# Design review: a minibinder for translation elongation factor 1 epsilon-1

The target is eukaryotic translation elongation factor 1 epsilon-1 from Cricetulus griseus.

Target sequence: AAAAELKLLEKSLGLRPGNKYSAQGERQIPVLQTNNGPSLTGLATIATHLVKQASKEHLLGSTAEEKALVQQWLEYRITQVDGHSSKEDTHTLLKDLNSYLEDKVYLAGYNITLADILLYYGLHRFIVDLTVQEKEKYLNVSRWFCHIQHYPDIRQHLSSVVFIKNRLYANSH

Starting binder: SELAAILRALKRNPRFLKKMSVKEKISFLANVFRNYNEDGKVSPEEEKAFEELFQVIHPNEKFSIDFVLNN

Structure prediction before any mutation:
Amino acid sequence: AAAAELKLLEKSLGLRPGNKYSAQGERQIPVLQTNNGPSLTGLATIATHLVKQASKEHLLGSTAEEKALVQQWLEYRITQVDGHSSKEDTHTLLKDLNSYLEDKVYLAGYNITLADILLYYGLHRFIVDLTVQEKEKYLNVSRWFCHIQHYPDIRQHLSSVVFIKNRLYANSH
Amino acid sequence: SELAAILRALKRNPRFLKKMSVKEKISFLANVFRNYNEDGKVSPEEEKAFEELFQVIHPNEKFSIDFVLNN
Repeated sequence: AAAAELKLLEKSLGLRPGNKYSAQGERQIPVLQTNNGPSLTGLATIATHLVKQASKEHLLGSTAEEKALVQQWLEYRITQVDGHSSKEDTHTLLKDLNSYLEDKVYLAGYNITLADILLYYGLHRFIVDLTVQEKEKYLNVSRWFCHIQHYPDIRQHLSSVVFIKNRLYANSH
Repeated sequence: SELAAILRALKRNPRFLKKMSVKEKISFLANVFRNYNEDGKVSPEEEKAFEELFQVIHPNEKFSIDFVLNN
């Protein structure tokens, strides 16, 4: 699962295939073997490495504040999205995220970052199963997810989640 | 340094960090060091920024940078 997502990220970043991934321990933490250095462990470390490998460091944020926020969102993905599966935990997560996104297009700053990409991939399994009523309840999450899924090369083979766009933007003014 | 600036930014707006478990805080900081510590050495500026951050997010116990990077 983690290795498949990292290959998806490689394609989103325009990297050629070739990286080899393994999994470590009971939690199946991803490991990337580098050519001339130590192996890299963990989704956040590997994903940041891939962004640098692709020469797309702007995806890490433009300022120290944005970079700090991106790193916090990557940890949020690992601890809050990947570590929980109960329905109650999912709705708490969506409620908190919805509140955060009330006045935001992106998770960090004014441009797409690695935070948006990895949260999109991590939340896809939850968002795909939402009812129409739940999508309306988490309107800001729905707007954000819809926006991110239409970026070139991000969604790829993942199913497109259907939103009724009039409802997403009906109360904006 | 960039790492020191990022650690200071985390101190100013810790958002999720205060709510993390001790293990999660350690893992997070280790990842930040891995991502932004290019020469493998910790400067005095970076060490100070780390200590100030850790005091804010976990004031009851202190962990050295060496412990964080090795655990």

All structures and binding effects described here are computed predictions, not measurements.

## E2A and N31S

Here E2A and N31S keep predicted binding steady. Ala2 gives up the salt bridge from Glu2 to target Lys67, and the shorter Ser31 loses the hydrogen bond from Asn31 to target Thr45. Neither polar link seems essential, perhaps because water satisfies these groups about as well. The starting design remains the incumbent.

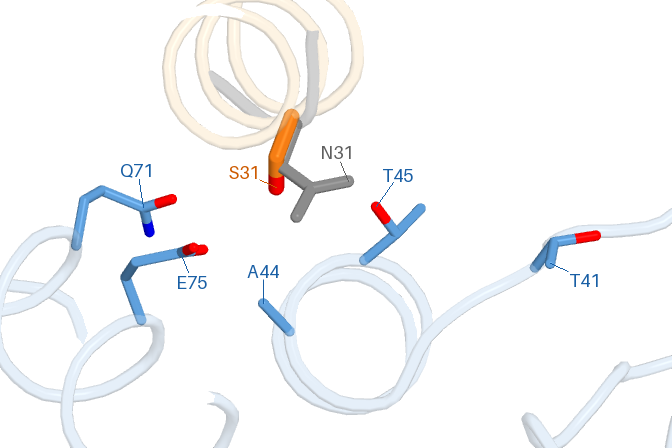
N31S, with the old side chain in gray, the new one in orange, and target residues including Ala44, Thr45 and Gln71 in blue. Dashes in these pictures mark polar contacts in a single prediction; some don't hold up in repeat predictions, and the text doesn't count them.

## F16L and M20A

The model suggests that F16L and M20A leave affinity lower than before. In the binder's first loop, Leu16 keeps the contacts of Phe16 with target Gln72, Trp73 and Tyr76, whereas Ala20 cannot reach target Glu75 as Met20 does. That lost packing is a plausible cause, although removing the aromatic ring may also matter. Neither change is kept.

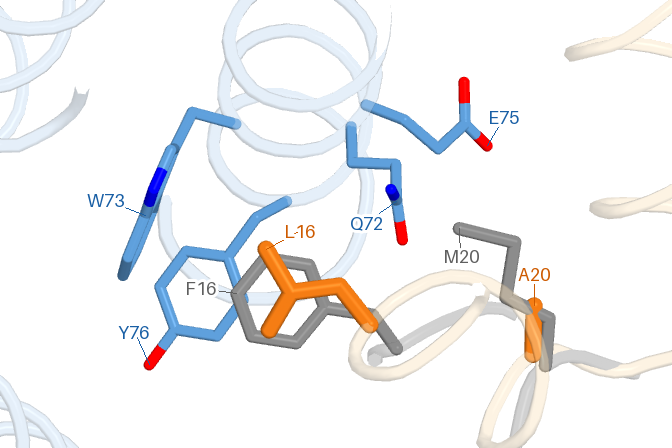
F16L and M20A beside target Gln72, Trp73, Glu75 and Tyr76.

## A5E, L10M and N13E

The A5E, L10M and N13E variant is predicted to bind the target better. In the first helix, Glu5 only grazes target Ala64, as alanine does, and Met10 keeps leucine's contact with target Ala68 but leaves Gln72. Glu13 preserves a backbone hydrogen bond to target Gln72.

Nearby, binder Leu17 settles against target Gln72, while binder Phe16 loses its hydrogen bond there and its contact with target Trp73. These mixed shifts do not clearly explain the gain. The candidate becomes the incumbent with all three changes.

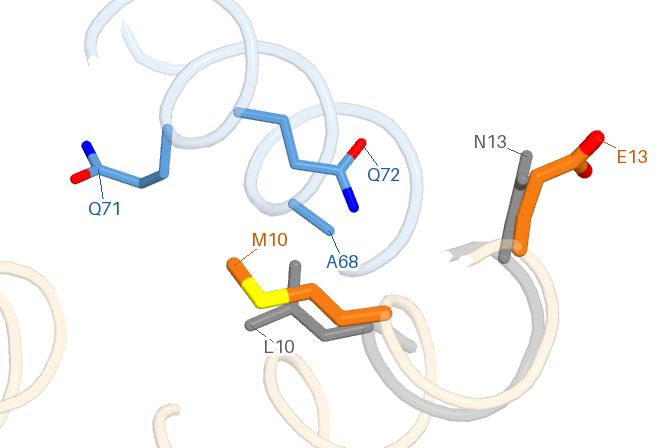
L10M and N13E with target Ala68, Gln71 and Gln72.

## I6V, R12L and Y36S

With I6V, R12L and Y36S, the modelled binder appears to hold the target far less tightly. Val6 loses isoleucine's contact with target Ala64, Leu12 cannot form arginine's salt bridge to target Glu65, and Ser36, in the second helix, lacks the ring that lies against target Gln71. Binder Leu17 and Met20 also lose their packing, and new loop contacts evidently do not compensate. Reduced bulk on both helices may explain the drop. The incumbent stands.

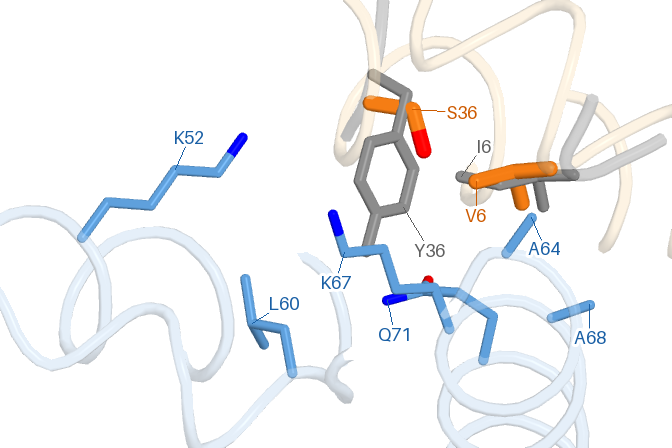
I6V and Y36S among target Lys52, Ala64, Lys67, Ala68 and Gln71.

## M20L and F67L

M20L with F67L appears highly beneficial to predicted binding. Where Met20 rests only on target Glu75, Leu20 also covers Thr79, one helical turn along. Leucine is less flexible than methionine and may fit the nonpolar parts of these side chains at less entropic cost. Binder Met10 and Arg15 gain contacts with target Gln71 and Trp73, respectively.

Binder position 67 makes no lasting target contact with either side chain, so Leu20 is the likelier contributor, though it is not tested alone. Both changes enter the incumbent.

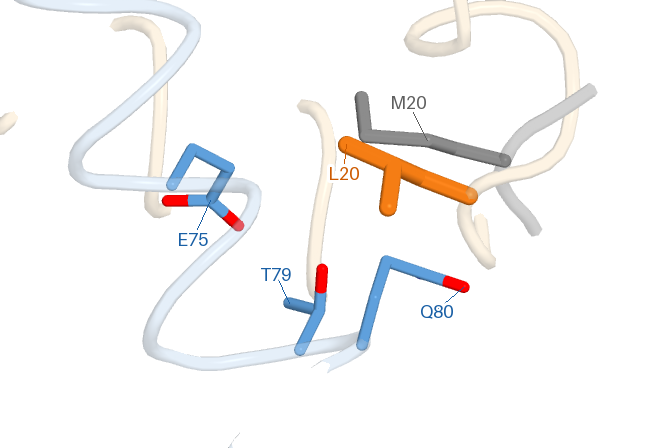
M20L next to target Glu75, Thr79 and Gln80.

## R12K, E13D and N35L

The binder is changed by R12K, E13D and N35L, with no net effect on computed binding. Lys12 drops the salt bridge to target Glu65, suggesting that it is dispensable. Asp13 retains the backbone hydrogen bond to target Gln72. In the second helix, Leu35 replaces asparagine's hydrogen bond to target Gln71 with packing across Thr48, Lys52 and Gln71, possibly an even trade. The incumbent is retained.

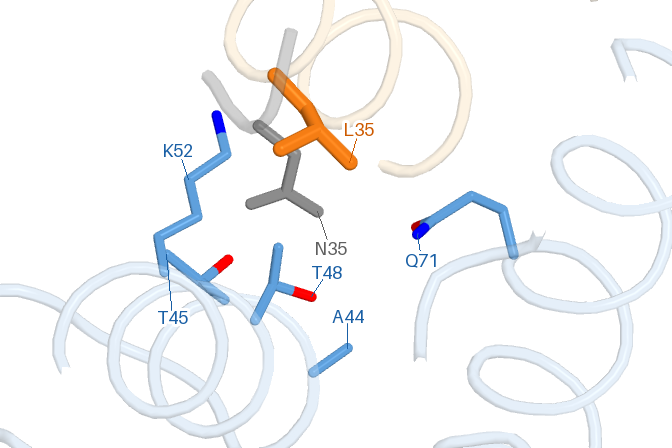
N35L facing target Thr48, Lys52 and Gln71.

## R15V, E24Y and F28N

Here R15V, E24Y and F28N lower predicted binding sharply. Phe28, in the binder's second helix, spans target Gln71, Gln72 and Glu75. Asn28 hydrogen-bonds to the backbone of that Gln71 but lies against Glu75 alone. Val15 loses arginine's contact with target Trp73, Tyr24 stays on target Thr79, and binder Lys23 comes near the like-charged target Arg27. Losing the broad ring at position 28 is a likely cause, though not isolated. The candidate is set aside.

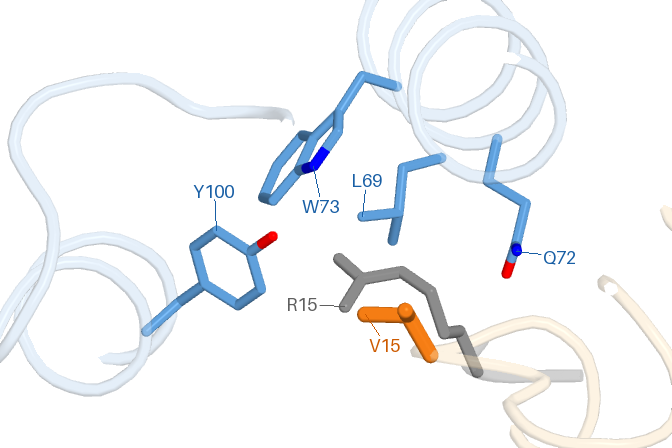
R15V with target Leu69, Gln72, Trp73 and Tyr100.

## N31T and K41V

The model suggests that N31T and K41V leave affinity about where it was. Thr31 exchanges the hydrogen bond to target Thr45 for contact with Ala44, and binder Arg34 takes over the bond. Binder position 41, in a loop, has no stable target contact before or after. The incumbent is unchanged.

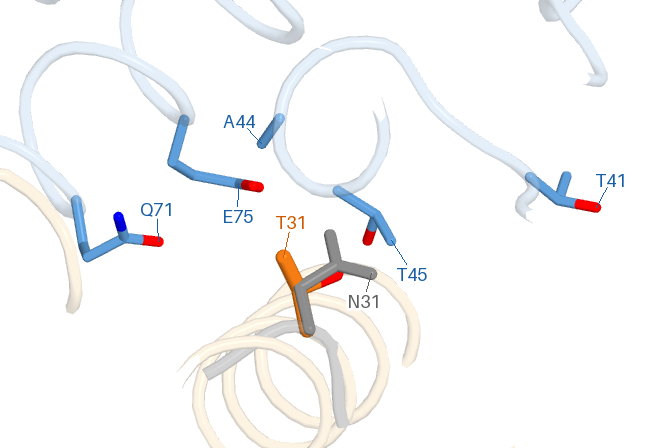
N31T near target Thr41, Ala44 and Thr45.

## P14Y, L20K and N35T

The P14Y, L20K and N35T variant is expected to bind the target worse. Tyr14, like proline, only brushes target Gln72. Lys20 gains a salt bridge to target Glu75 and swaps leucine's packing against Thr79 for a hydrogen bond. Thr35 loses the hydrogen bond to target Gln71. The new polar links may not repay the cost of stripping water from lysine, though the other changes could share the blame. None is carried forward.

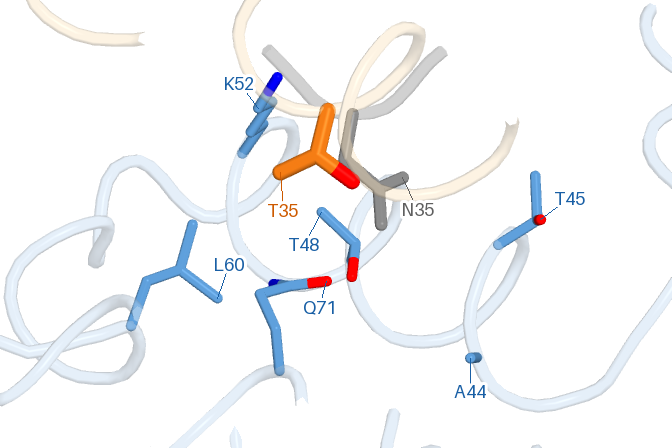
N35T beside target Thr48, Lys52 and Gln71.

## E2Y, R15Y and N35L

With E2Y, R15Y and N35L, the binder is predicted to bind about as tightly. Tyr2 replaces the salt bridge with packing against target Ala64 and Lys67 and a hydrogen bond to the backbone of Ser62. Tyr15 keeps target Leu69 and Tyr100 but releases Gln72 and Trp73. Leu35 again substitutes packing for hydrogen bonding. These positions seem to tolerate different chemistry, and the incumbent stays.

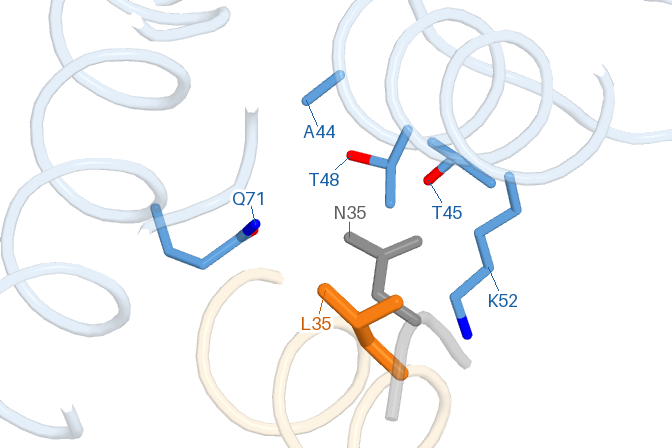
N35L with target Thr45, Thr48, Lys52 and Gln71.

## A9V, L17T and V32G

A9V, L17T and V32G together appear severely detrimental to modelled binding. Val9 adds target Ala64 and Ala68 to alanine's contact with Glu65, while Thr17 largely withdraws from target Gln72. Binder position 32 only skims target Gln71 either way.

The contacts alone hardly explain so large a loss. Glycine may destabilize the second helix, or valine may crowd the interface and displace binder Arg15, which leaves target Trp73 and Tyr100. The incumbent holds.

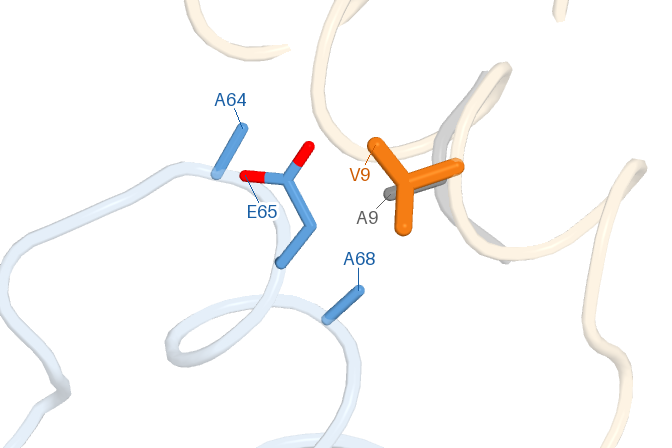
A9V against target Ala64, Glu65 and Ala68.

## I26Y, N31T and N60G

The binder is changed by I26Y, N31T and N60G. What follows is a slight enhancement of predicted binding. Thr31 again trades target Thr45 for Ala44, while binder positions 26, in the second helix, and 60, in a loop, have no persistent target contact. Since N31T is neutral alongside K41V, the gain may arise indirectly through the binder's fold. This candidate becomes the incumbent.

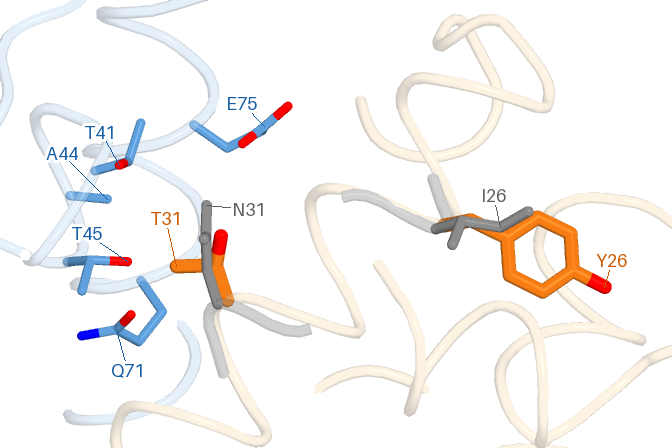
N31T and I26Y, with target Thr41, Ala44 and Thr45.

## E2Q, E24L and N35H

Here E2Q, E24L and N35H keep computed binding roughly level. Gln2 touches target Lys67 without a salt bridge, and Leu24 rests on target Thr79 as glutamate does, so neither charge seems necessary. His35 gives up hydrogen bonds to target Thr48 and Gln71 but lies across Thr45 and Thr48. The bridge from binder Arg12 to target Glu65 also disappears without net cost. The changes are not adopted.

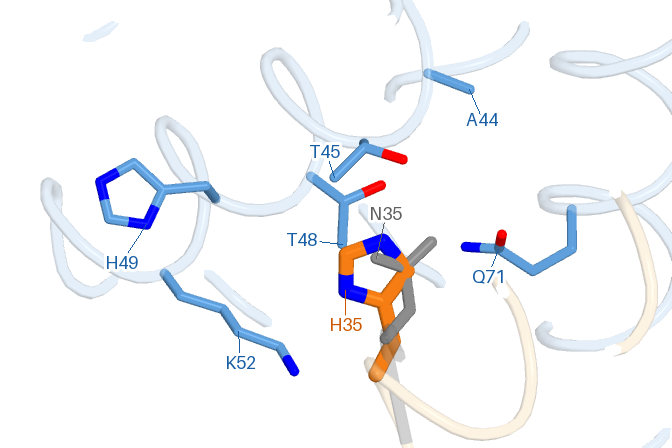
N35H among target Thr45, Thr48, Lys52 and Gln71.

## E2Y, F16S and N35S

The model suggests that E2Y, F16S and N35S leave affinity lower than before. Phe16 covers target Gln72, Glu75 and Tyr76, whereas Ser16 scarcely reaches the last of these. Ser35 keeps only the backbone hydrogen bond to target Lys52. Tyr2 leans on target Lys67 and is tolerated in an earlier candidate, so the two serines are the likelier cause. The incumbent remains.

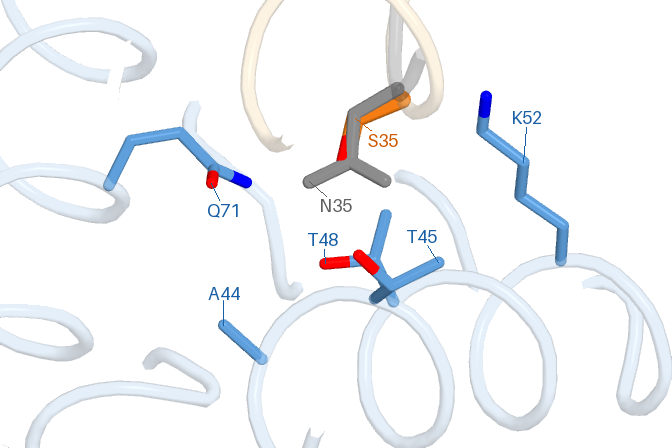
N35S near target Thr48, Lys52 and Gln71.

## The best design and what the target favors

The best design carries A5E, L10M, N13E, M20L, I26Y, N31T, N60G and F67L. It is predicted to bind far better than the start, with a confidently modelled interface.

Final binder: SELAEILRAMKREPRFLKKLSVKEKYSFLATVFRNYNEDGKVSPEEEKAFEELFQVIHPGEKFSIDLVLNN

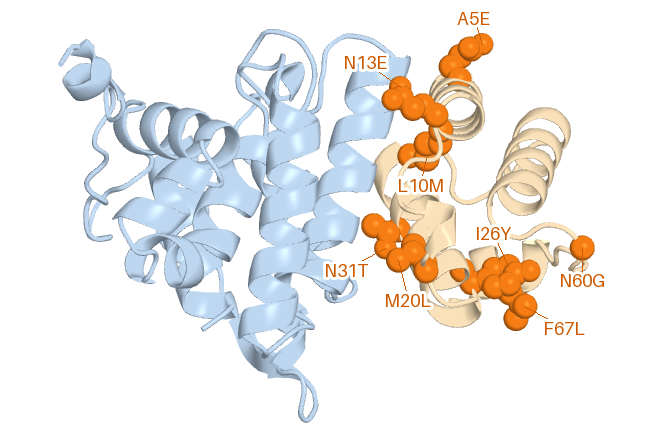
The final complex, with the target in pale blue, the binder in pale orange and side chains that differ from the start as orange spheres.

The predictions favor nonpolar coverage of the target helix running from Ala64 to Thr79, including its glutamines and glutamates. On the binder, that means aliphatic Ile6, Leu17 and Leu20 and aromatic Phe16, Phe28 and Tyr36, with the first loop making backbone hydrogen bonds to target Gln72. These preferences are inferred from changes made in groups.

Binder position 35 accepts asparagine, leucine or histidine, while candidates with serine or threonine there fare worse. Binder positions 2 and 31 are permissive, and the salt bridges to target Glu65 and Lys67 appear optional. The predictions argue against shrinking the main packing residues or making them polar, even for an extra hydrogen bond, and they suggest caution with glycine in the second helix.